# Editing a nanobody against a DUF4123 domain

A threonine in a loop of the target, a DUF4123 domain-containing protein from Archangiaceae, serves as both a hydrogen-bonding partner and a packing surface for the starting nanobody. Nothing here has been tested at the bench: the structures, like the effects on binding, are a model's predictions.

Target sequence: MPPSHVEKILQCVWPPPKARNLLDVYVLLDSARDESIIPTLQDTDLEVDCLFSGVMPAELSRAAPYLVRLRRSSPFTPWLAEHSWSKSWGVYLQATGDREAVRKHLQSLLLVRTEQGKELFFRYYDPRVLRVYLPTCTAQEVQQMFGPVRSFFAEGEDGASLVQYAMRAAAQQLSPLEVTVHPVA

Starting nanobody: QVQLVESGGGLVQAGGSLRLSCAASGFTSDVWRMEWYRQAPGKEREGVALLGLAGHGTRYADSVKGRFTISRDNAKNTVYLQMNSLKPEDTAVYYCNVLIMDEEELLHKYWGQGTQVTVSA

The two are predicted to dock like this:
Amino acid sequence: MPPSHVEKILQCVWPPPKARNLLDVYVLLDSARDESIIPTLQDTDLEVDCLFSGVMPAELSRAAPYLVRLRRSSPFTPWLAEHSWSKSWGVYLQATGDREAVRKHLQSLLLVRTEQGKELFFRYYDPRVLRVYLPTCTAQEVQQMFGPVRSFFAEGEDGASLVQYAMRAAAQQLSPLEVTVHPVA
Amino acid sequence: QVQLVESGGGLVQAGGSLRLSCAASGFTSDVWRMEWYRQAPGKEREGVALLGLAGHGTRYADSVKGRFTISRDNAKNTVYLQMNSLKPEDTAVYYCNVLIMDEEELLHKYWGQGTQVTVSA
Repeated sequence: MPPSHVEKILQCVWPPPKARNLLDVYVLLDSARDESIIPTLQDTDLEVDCLFSGVMPAELSRAAPYLVRLRRSSPFTPWLAEHSWSKSWGVYLQATGDREAVRKHLQSLLLVRTEQGKELFFRYYDPRVLRVYLPTCTAQEVQQMFGPVRSFFAEGEDGASLVQYAMRAAAQQLSPLEVTVHPVA
Repeated sequence: QVQLVESGGGLVQAGGSLRLSCAASGFTSDVWRMEWYRQAPGKEREGVALLGLAGHGTRYADSVKGRFTISRDNAKNTVYLQMNSLKPEDTAVYYCNVLIMDEEELLHKYWGQGTQVTVSA
């Protein structure tokens, strides 16, 4: 059995056996990225939540992000890893706490306020946005971004790596963000 | 087209101070973030200071904490770097960088041309 992109991705996003009871694995999917996403989410028995609080009609120009709690054994999981790679479909995450707490946190991040006081829609679930944003955060912004999330995972620009972002333990001499590059090609 | 103009560099003796400025123009959306980086000869470009959104604090490289201060004039879309207690090790080209959201809501980084800071012993 070849060590495919799929196998390497899944080995990264699932925590080591010692930590698996403490963390759940999710993906945030941008439903606009591929027409197969919504039908596939409708067919899965995985837990799926729309982040638009149920107030965004399907006819709006802005497609909703969906939170999916993954199981390693589900056939959705390898399908996702295979079909999403290098296509900016979304980001993986490891998180503590119950699913509703994770959903509410992630929903709260969708709008940000600029220095000029304007509210902007924040597409942090797009790996092209996330990998640019996270390295520029202050310690305060990292704490606010992560909440119950222990790691975000985004495909790297090179098409060959999965980049893991985590909060660094509080130390004044270290940056607030720990970044790990996992080769998967 | 986004334009960044750094100024305020120069030659200064160790222990001295400089204030760098970076003015941003040529964009239609709000500027998300303005930052300072530096690059010494033969070294990689490193982050120096950044200003978080909406009063969400600052971040400084460990080597400059307590000596450098980043600030912003929102009316002029200008970011400043006040550099005190300068050391020869601070000698570098200093670049400002802005992070701007485009109409597809993607984030883009734009770099200035840089301003030279030279700290003599």

Numbering runs sequentially along each chain, with no antibody scheme. The threonine is target T136, which meets nanobody R33, E35 and L50. Nearby, nanobody W32 rests on target V112, L120, F122 and Y133, while CDR3 lies along the helix bearing target R128, V129 and V132. Every edit is to the nanobody, and each candidate is compared with the current lead, initially the starting design.

## L53→G/E105→G

In CDR2, the backbone of L53 hydrogen-bonds to target E141. In CDR3, E105 forms a salt bridge with target R62 and packs against F121 and R123.

Removing both side chains is predicted to be neutral, so the starting design stays. G53 keeps the bond, which needs no side chain, while G105 only grazes the target. The salt bridge appears dispensable, although new bonds from nanobody H56 to target E141 and Q144 may compensate.

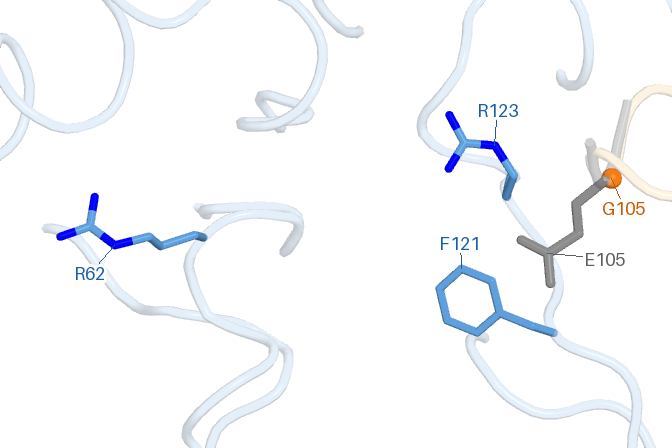
E105→G beside target R62, F121 and R123, with the old side chain in gray, the new residue in orange and target residues in blue. These views use one predicted model apiece and draw its polar contacts as dashes; the text follows the consensus of the predictions, so the two can differ.

## D30→S/A54→D

D30 of CDR1 lies against target T114, and A54 of CDR2 makes a backbone hydrogen bond to target E115.

The prediction is again neutral, and neither edit is kept. S30 hydrogen-bonds to target K118 and touches L120, but D54 makes little contact, and backbone bonds from CDR2 to target E115 and T138 disappear. Gains and losses may cancel.

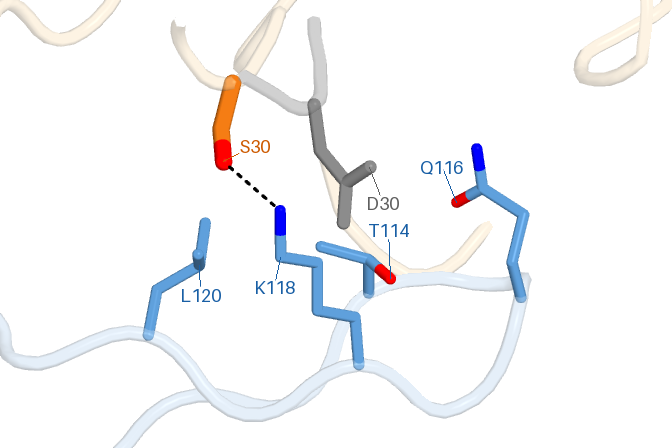
D30→S with target T114, Q116, K118 and L120.

## E105→Y

Tyrosine replaces the glutamate that pairs with target R62 and leans on F121 and R123.

This exchange is predicted to be neutral and is set aside. Y105 retains the packing without the salt bridge, further suggesting that the charge contributes little.

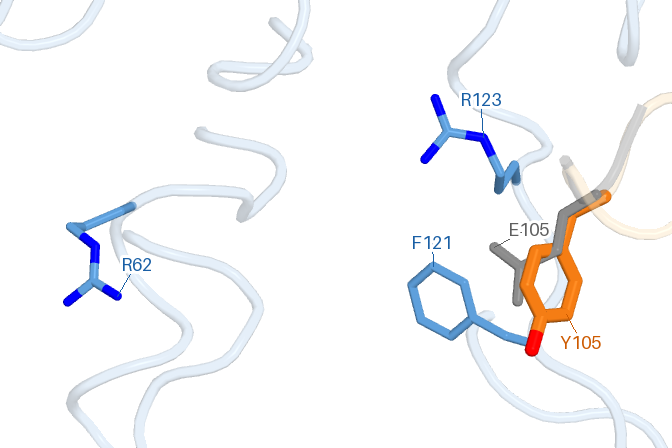
E105→Y with target R62, F121 and R123.

## L50→I

L50, in CDR2, packs against target T136.

Moving the side chain's branch point is neutral in the prediction, leaving the current lead in place. I50 covers the same threonine, which apparently accepts either aliphatic shape.

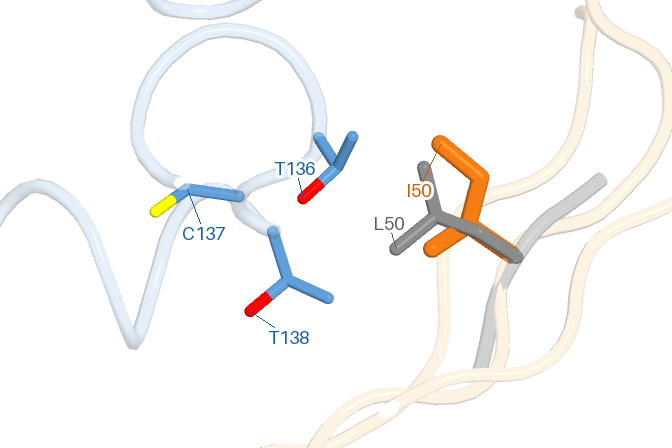
L50→I with target T136, C137 and T138.

## K109→H

K109 of CDR3 only brushes target V132 and T136.

Histidine is predicted to be neutral and is not adopted. It is just as peripheral as lysine, so there is probably little to gain or lose by the swap.

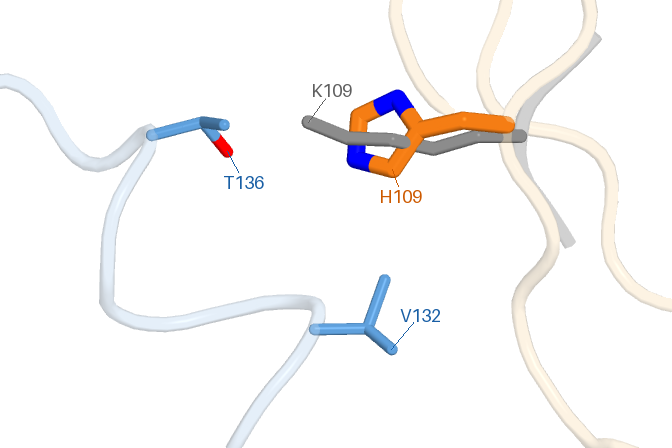
K109→H with target V132 and T136.

## G52→S/M101→Q

G52 of CDR2 sits near target T138 and E141 with scarcely any contact. M101 of CDR3 packs against target L120.

Together the edits are predicted to be beneficial, and this candidate becomes the current lead. The S52 hydroxyl bonds to target E141, and the Q101 amide bonds to the backbone of target F121. These directional contacts plausibly outweigh the backbone bonds that CDR2 loses at positions 53, 55 and 56, but the credit cannot be divided between the edits.

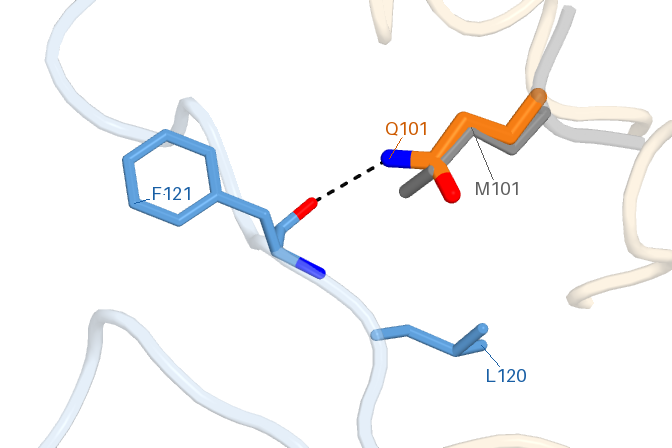
M101→Q with target L120 and F121.

## L99→G/L107→K

Both CDR3 leucines face the target helix. In the current lead, L99 only grazes target V132, whereas L107 packs against V129 and Y133.

The pair is predicted to be strongly deleterious and is discarded. No reliable binding pose emerges, so new contacts cannot be described. A charge on a hydrophobic patch and a flexible glycine near the loop's base could each be responsible.

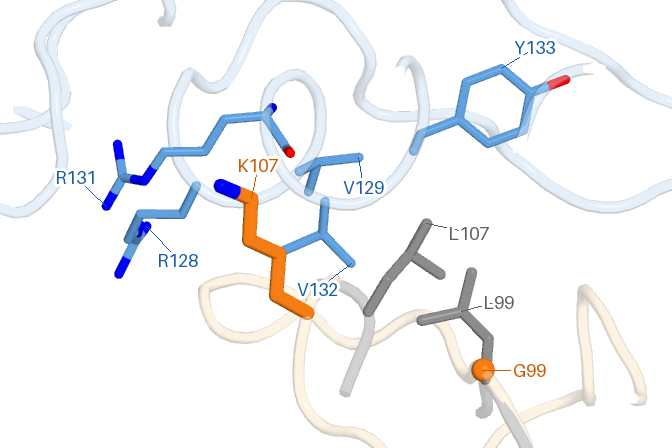
L107→K and L99→G laid onto the earlier design's pose, with target R128, V129, R131, V132 and Y133.

## L99→M/L106→E

L99 lies at the margin of target V132, and L106, also in CDR3, rests against target R128.

With a neutral prediction, this candidate does not displace the current lead. M99 reaches target V132 and T136. E106 forms a salt bridge with target R128 but also approaches the like charge of D126, which may offset the attraction.

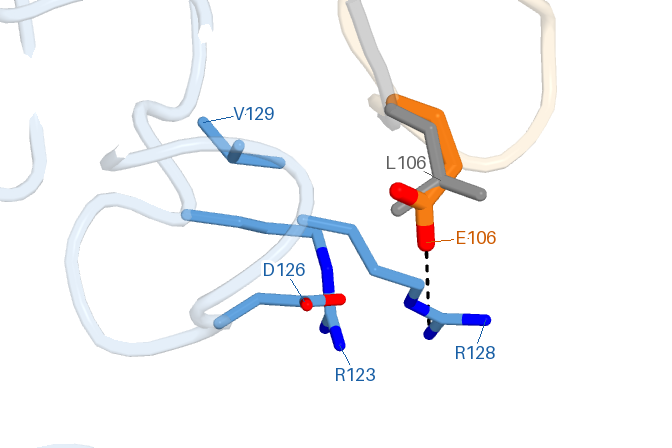
L106→E with target R123, D126, R128 and V129.

## L106→G

This edit removes the side chain lying against target R128.

The predicted effect is strongly deleterious, and leucine stays. G106 makes almost no contact, E105 loses target R62 and F121, and W32 loses target Y133. Since glycine both removes packing and frees the backbone, a side chain here may help hold CDR3 in position.

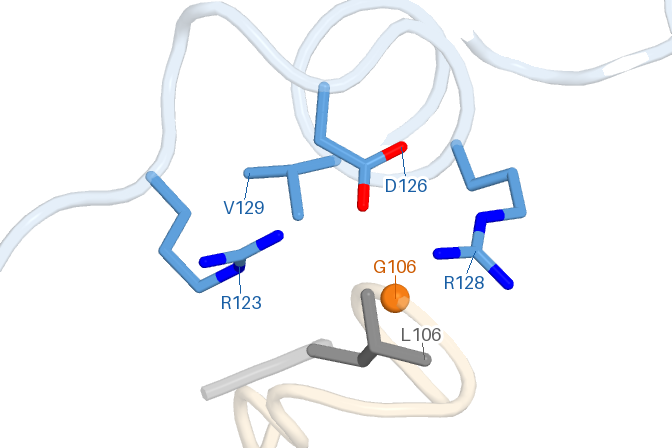
L106→G with target R123, D126, R128 and V129.

## L106→I

The leucine on target R128 gives way to its isomer.

Isoleucine is predicted to be neutral and is not carried forward. It packs on the same arginine, suggesting that having a side chain matters more than its exact shape.

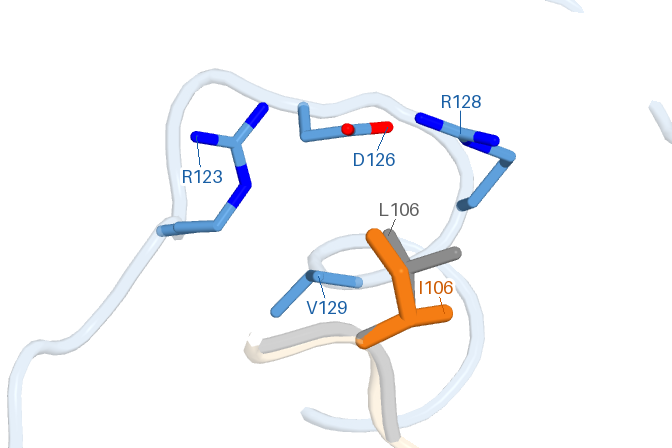
L106→I with target R123, D126, R128 and V129.

## Q101→L

Q101 hydrogen-bonds to the backbone of target F121.

Leucine here is predicted to be strongly deleterious, so glutamine is retained. L101 packs on target L120, as the original methionine did, but cannot make the bond. Glutamine's advantage probably comes from satisfying a backbone group on the target strand, which hydrophobic contact cannot do.

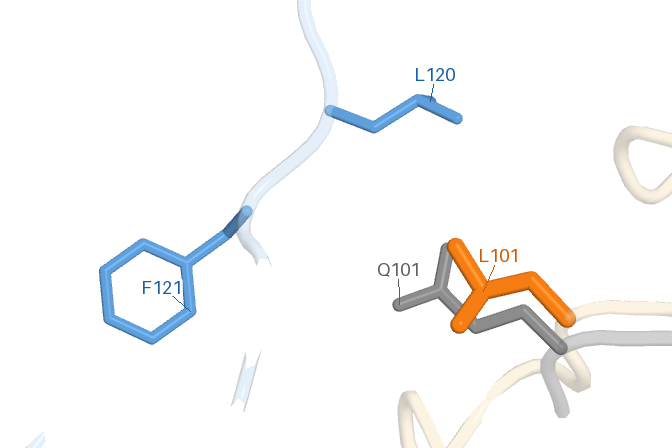
Q101→L with target L120 and F121.

## L99→I

L99 makes only glancing contact with target V132.

This small change is predicted to be beneficial and enters the current lead. I99 packs against target V132 and T136, and nanobody L107 now reaches V132 too. Methionine touched the same residues without a net gain, albeit alongside L106→E, so isoleucine's more rigid, β-branched shape may be what helps.

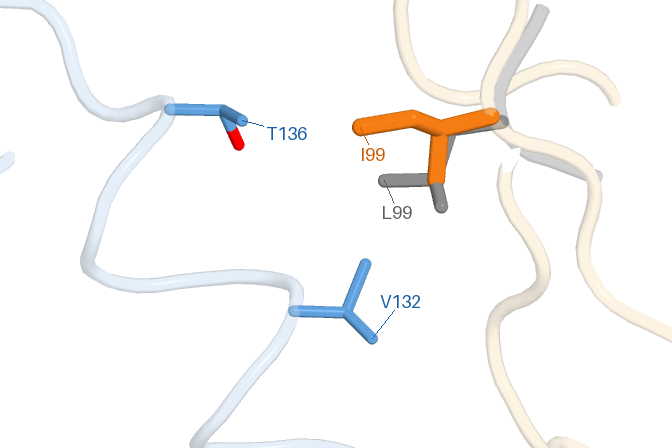
L99→I with target V132 and T136.

## A54→I

In the current lead, A54 sits just short of target V112 and R113.

The larger side chain is beneficial in the prediction, giving a new current lead. I54 packs against target V112, probably extending the hydrophobic contact made by nanobody W32. The aspartate tried earlier offered no such surface.

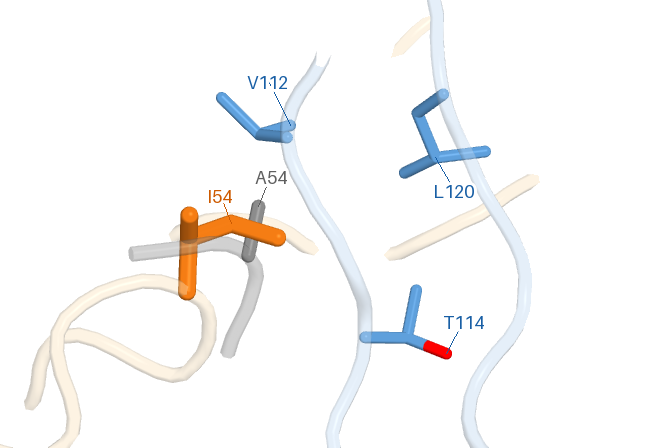
A54→I with target V112, T114 and L120.

## E105→Y

Tyrosine is tried in the updated background, where E105 still pairs with target R62 and packs on F121 and R123.

As before, the edit is predicted to be neutral, and glutamate remains. Y105 preserves the packing, so the intervening edits do not seem to have made the salt bridge essential.

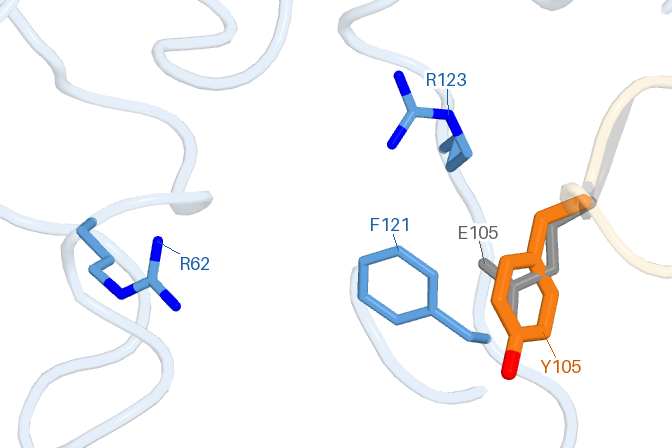
E105→Y with target R62, F121 and R123.

## L107→W

L107 sits among target V129, V132 and Y133.

Tryptophan is predicted to be strongly deleterious and is dropped. It keeps these partners and adds target F122, but nanobody W32 loses Y133, G55 loses its backbone bond to E141, and D30 leaves K118. The indole probably crowds the patch, disturbing more than it gains.

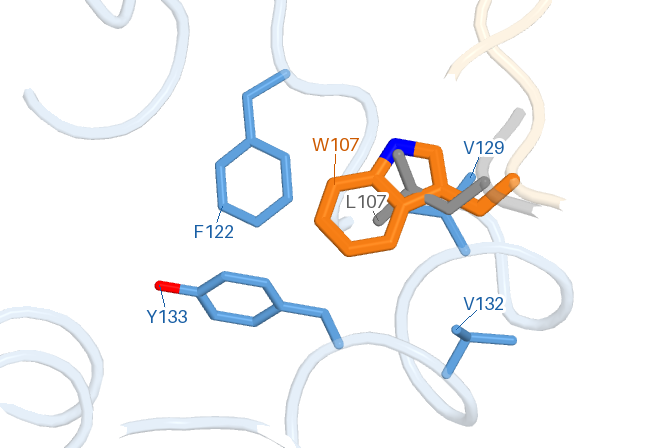
L107→W with target F122, V129, V132 and Y133.

## L106→F

An aromatic ring replaces the leucine against target R128.

The predicted outcome is neutral, and the current lead stands. F106 packs on the same arginine, so this position seems to have room for extra bulk without rewarding it.

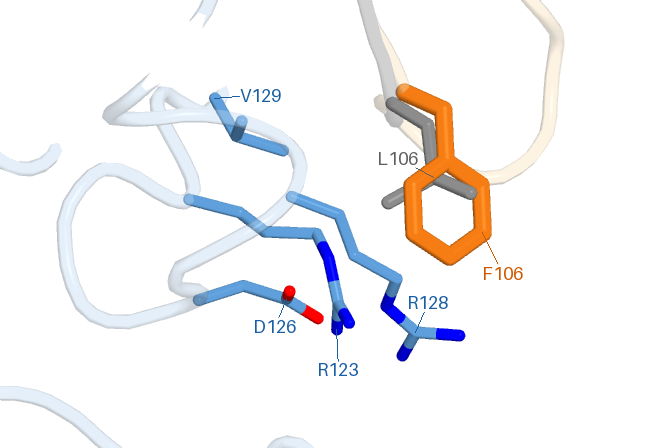
L106→F with target R123, D126, R128 and V129.

## L50→Q/E105→Q

L50 covers target T136, while E105 contacts target R62, F121 and R123.

The combination is predicted to be deleterious and is not kept. Q105 retains the packing and hydrogen-bonds to target R62. Q50 trades packing for a bond to the backbone of target T136, while nanobody S52 loses its bond to E141 and R33 its contact with Y133. Given the tolerance of position 105 so far, L50→Q is the likelier cause.

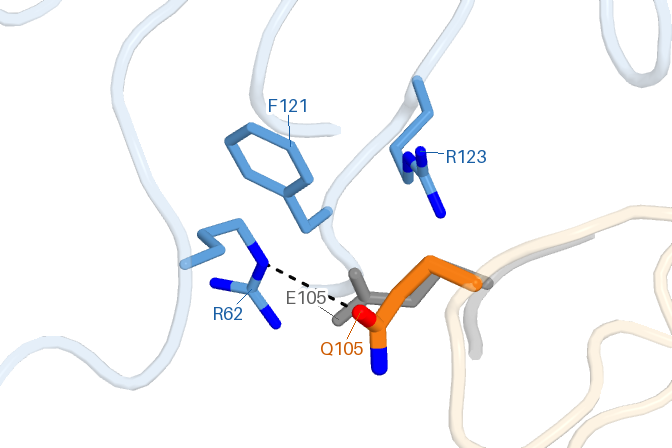
E105→Q with target R62, F121 and R123.

## E105→Q

Here only the glutamate paired with target R62 changes, losing its charge while keeping its size.

Alone, the edit is predicted to be neutral, and it is not adopted. Q105 still packs on target F121 and R123. This implicates L50→Q in the preceding loss, perhaps because an amide disturbs the neighboring polar contacts.

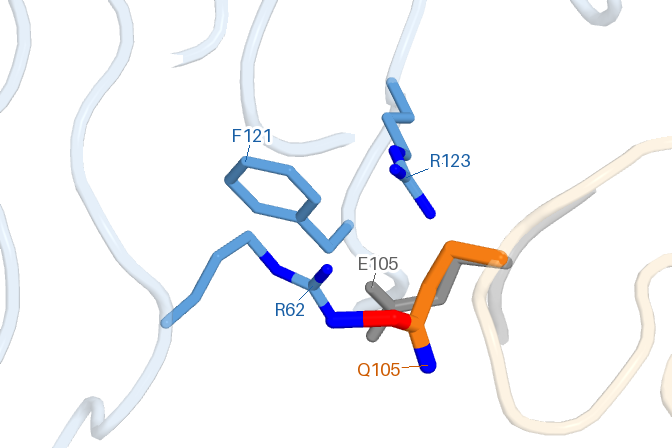
E105→Q with target R62, F121 and R123.

## The final design

The best design overall carries G52→S/A54→I/L99→I/M101→Q. It is predicted to be a large improvement on the start, and its interface is modelled with confidence.

Final nanobody: QVQLVESGGGLVQAGGSLRLSCAASGFTSDVWRMEWYRQAPGKEREGVALLSLIGHGTRYADSVKGRFTISRDNAKNTVYLQMNSLKPEDTAVYYCNVIIQDEEELLHKYWGQGTQVTVSA

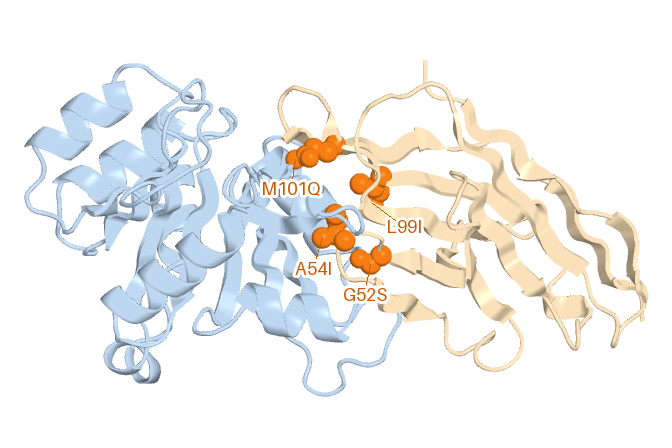
The final complex, with the target in pale blue, the nanobody in pale orange and the side chains that differ from the start as orange spheres.

## What the target wants from a binder

The predictions favor closely fitted aliphatic side chains on the target's hydrophobic surfaces: isoleucine at nanobody position 54 for target V112, isoleucine at 99 for V132 and T136, leucine at 107 for V129, V132 and Y133, and leucine or isoleucine at 50 for T136.

Among polar contacts, they favor glutamine at 101, bonded to the backbone of target F121. Serine at 52, bonded to target E141, is supported only in combination with it. Nanobody W32, R33 and R59 also carry the modelled interface, with R59 bonding to the backbone of target P135 and C137, but none was varied.

Position 106 appears to need a side chain against target R128, though several kinds serve. Positions 105 and 109 tolerate the substitutions tried, and the salt bridge to target R62 seems optional. The predictions disfavor glycine at 106, leucine at 101, tryptophan at 107, the pairing of glycine at 99 with lysine at 107, and probably glutamine at 50.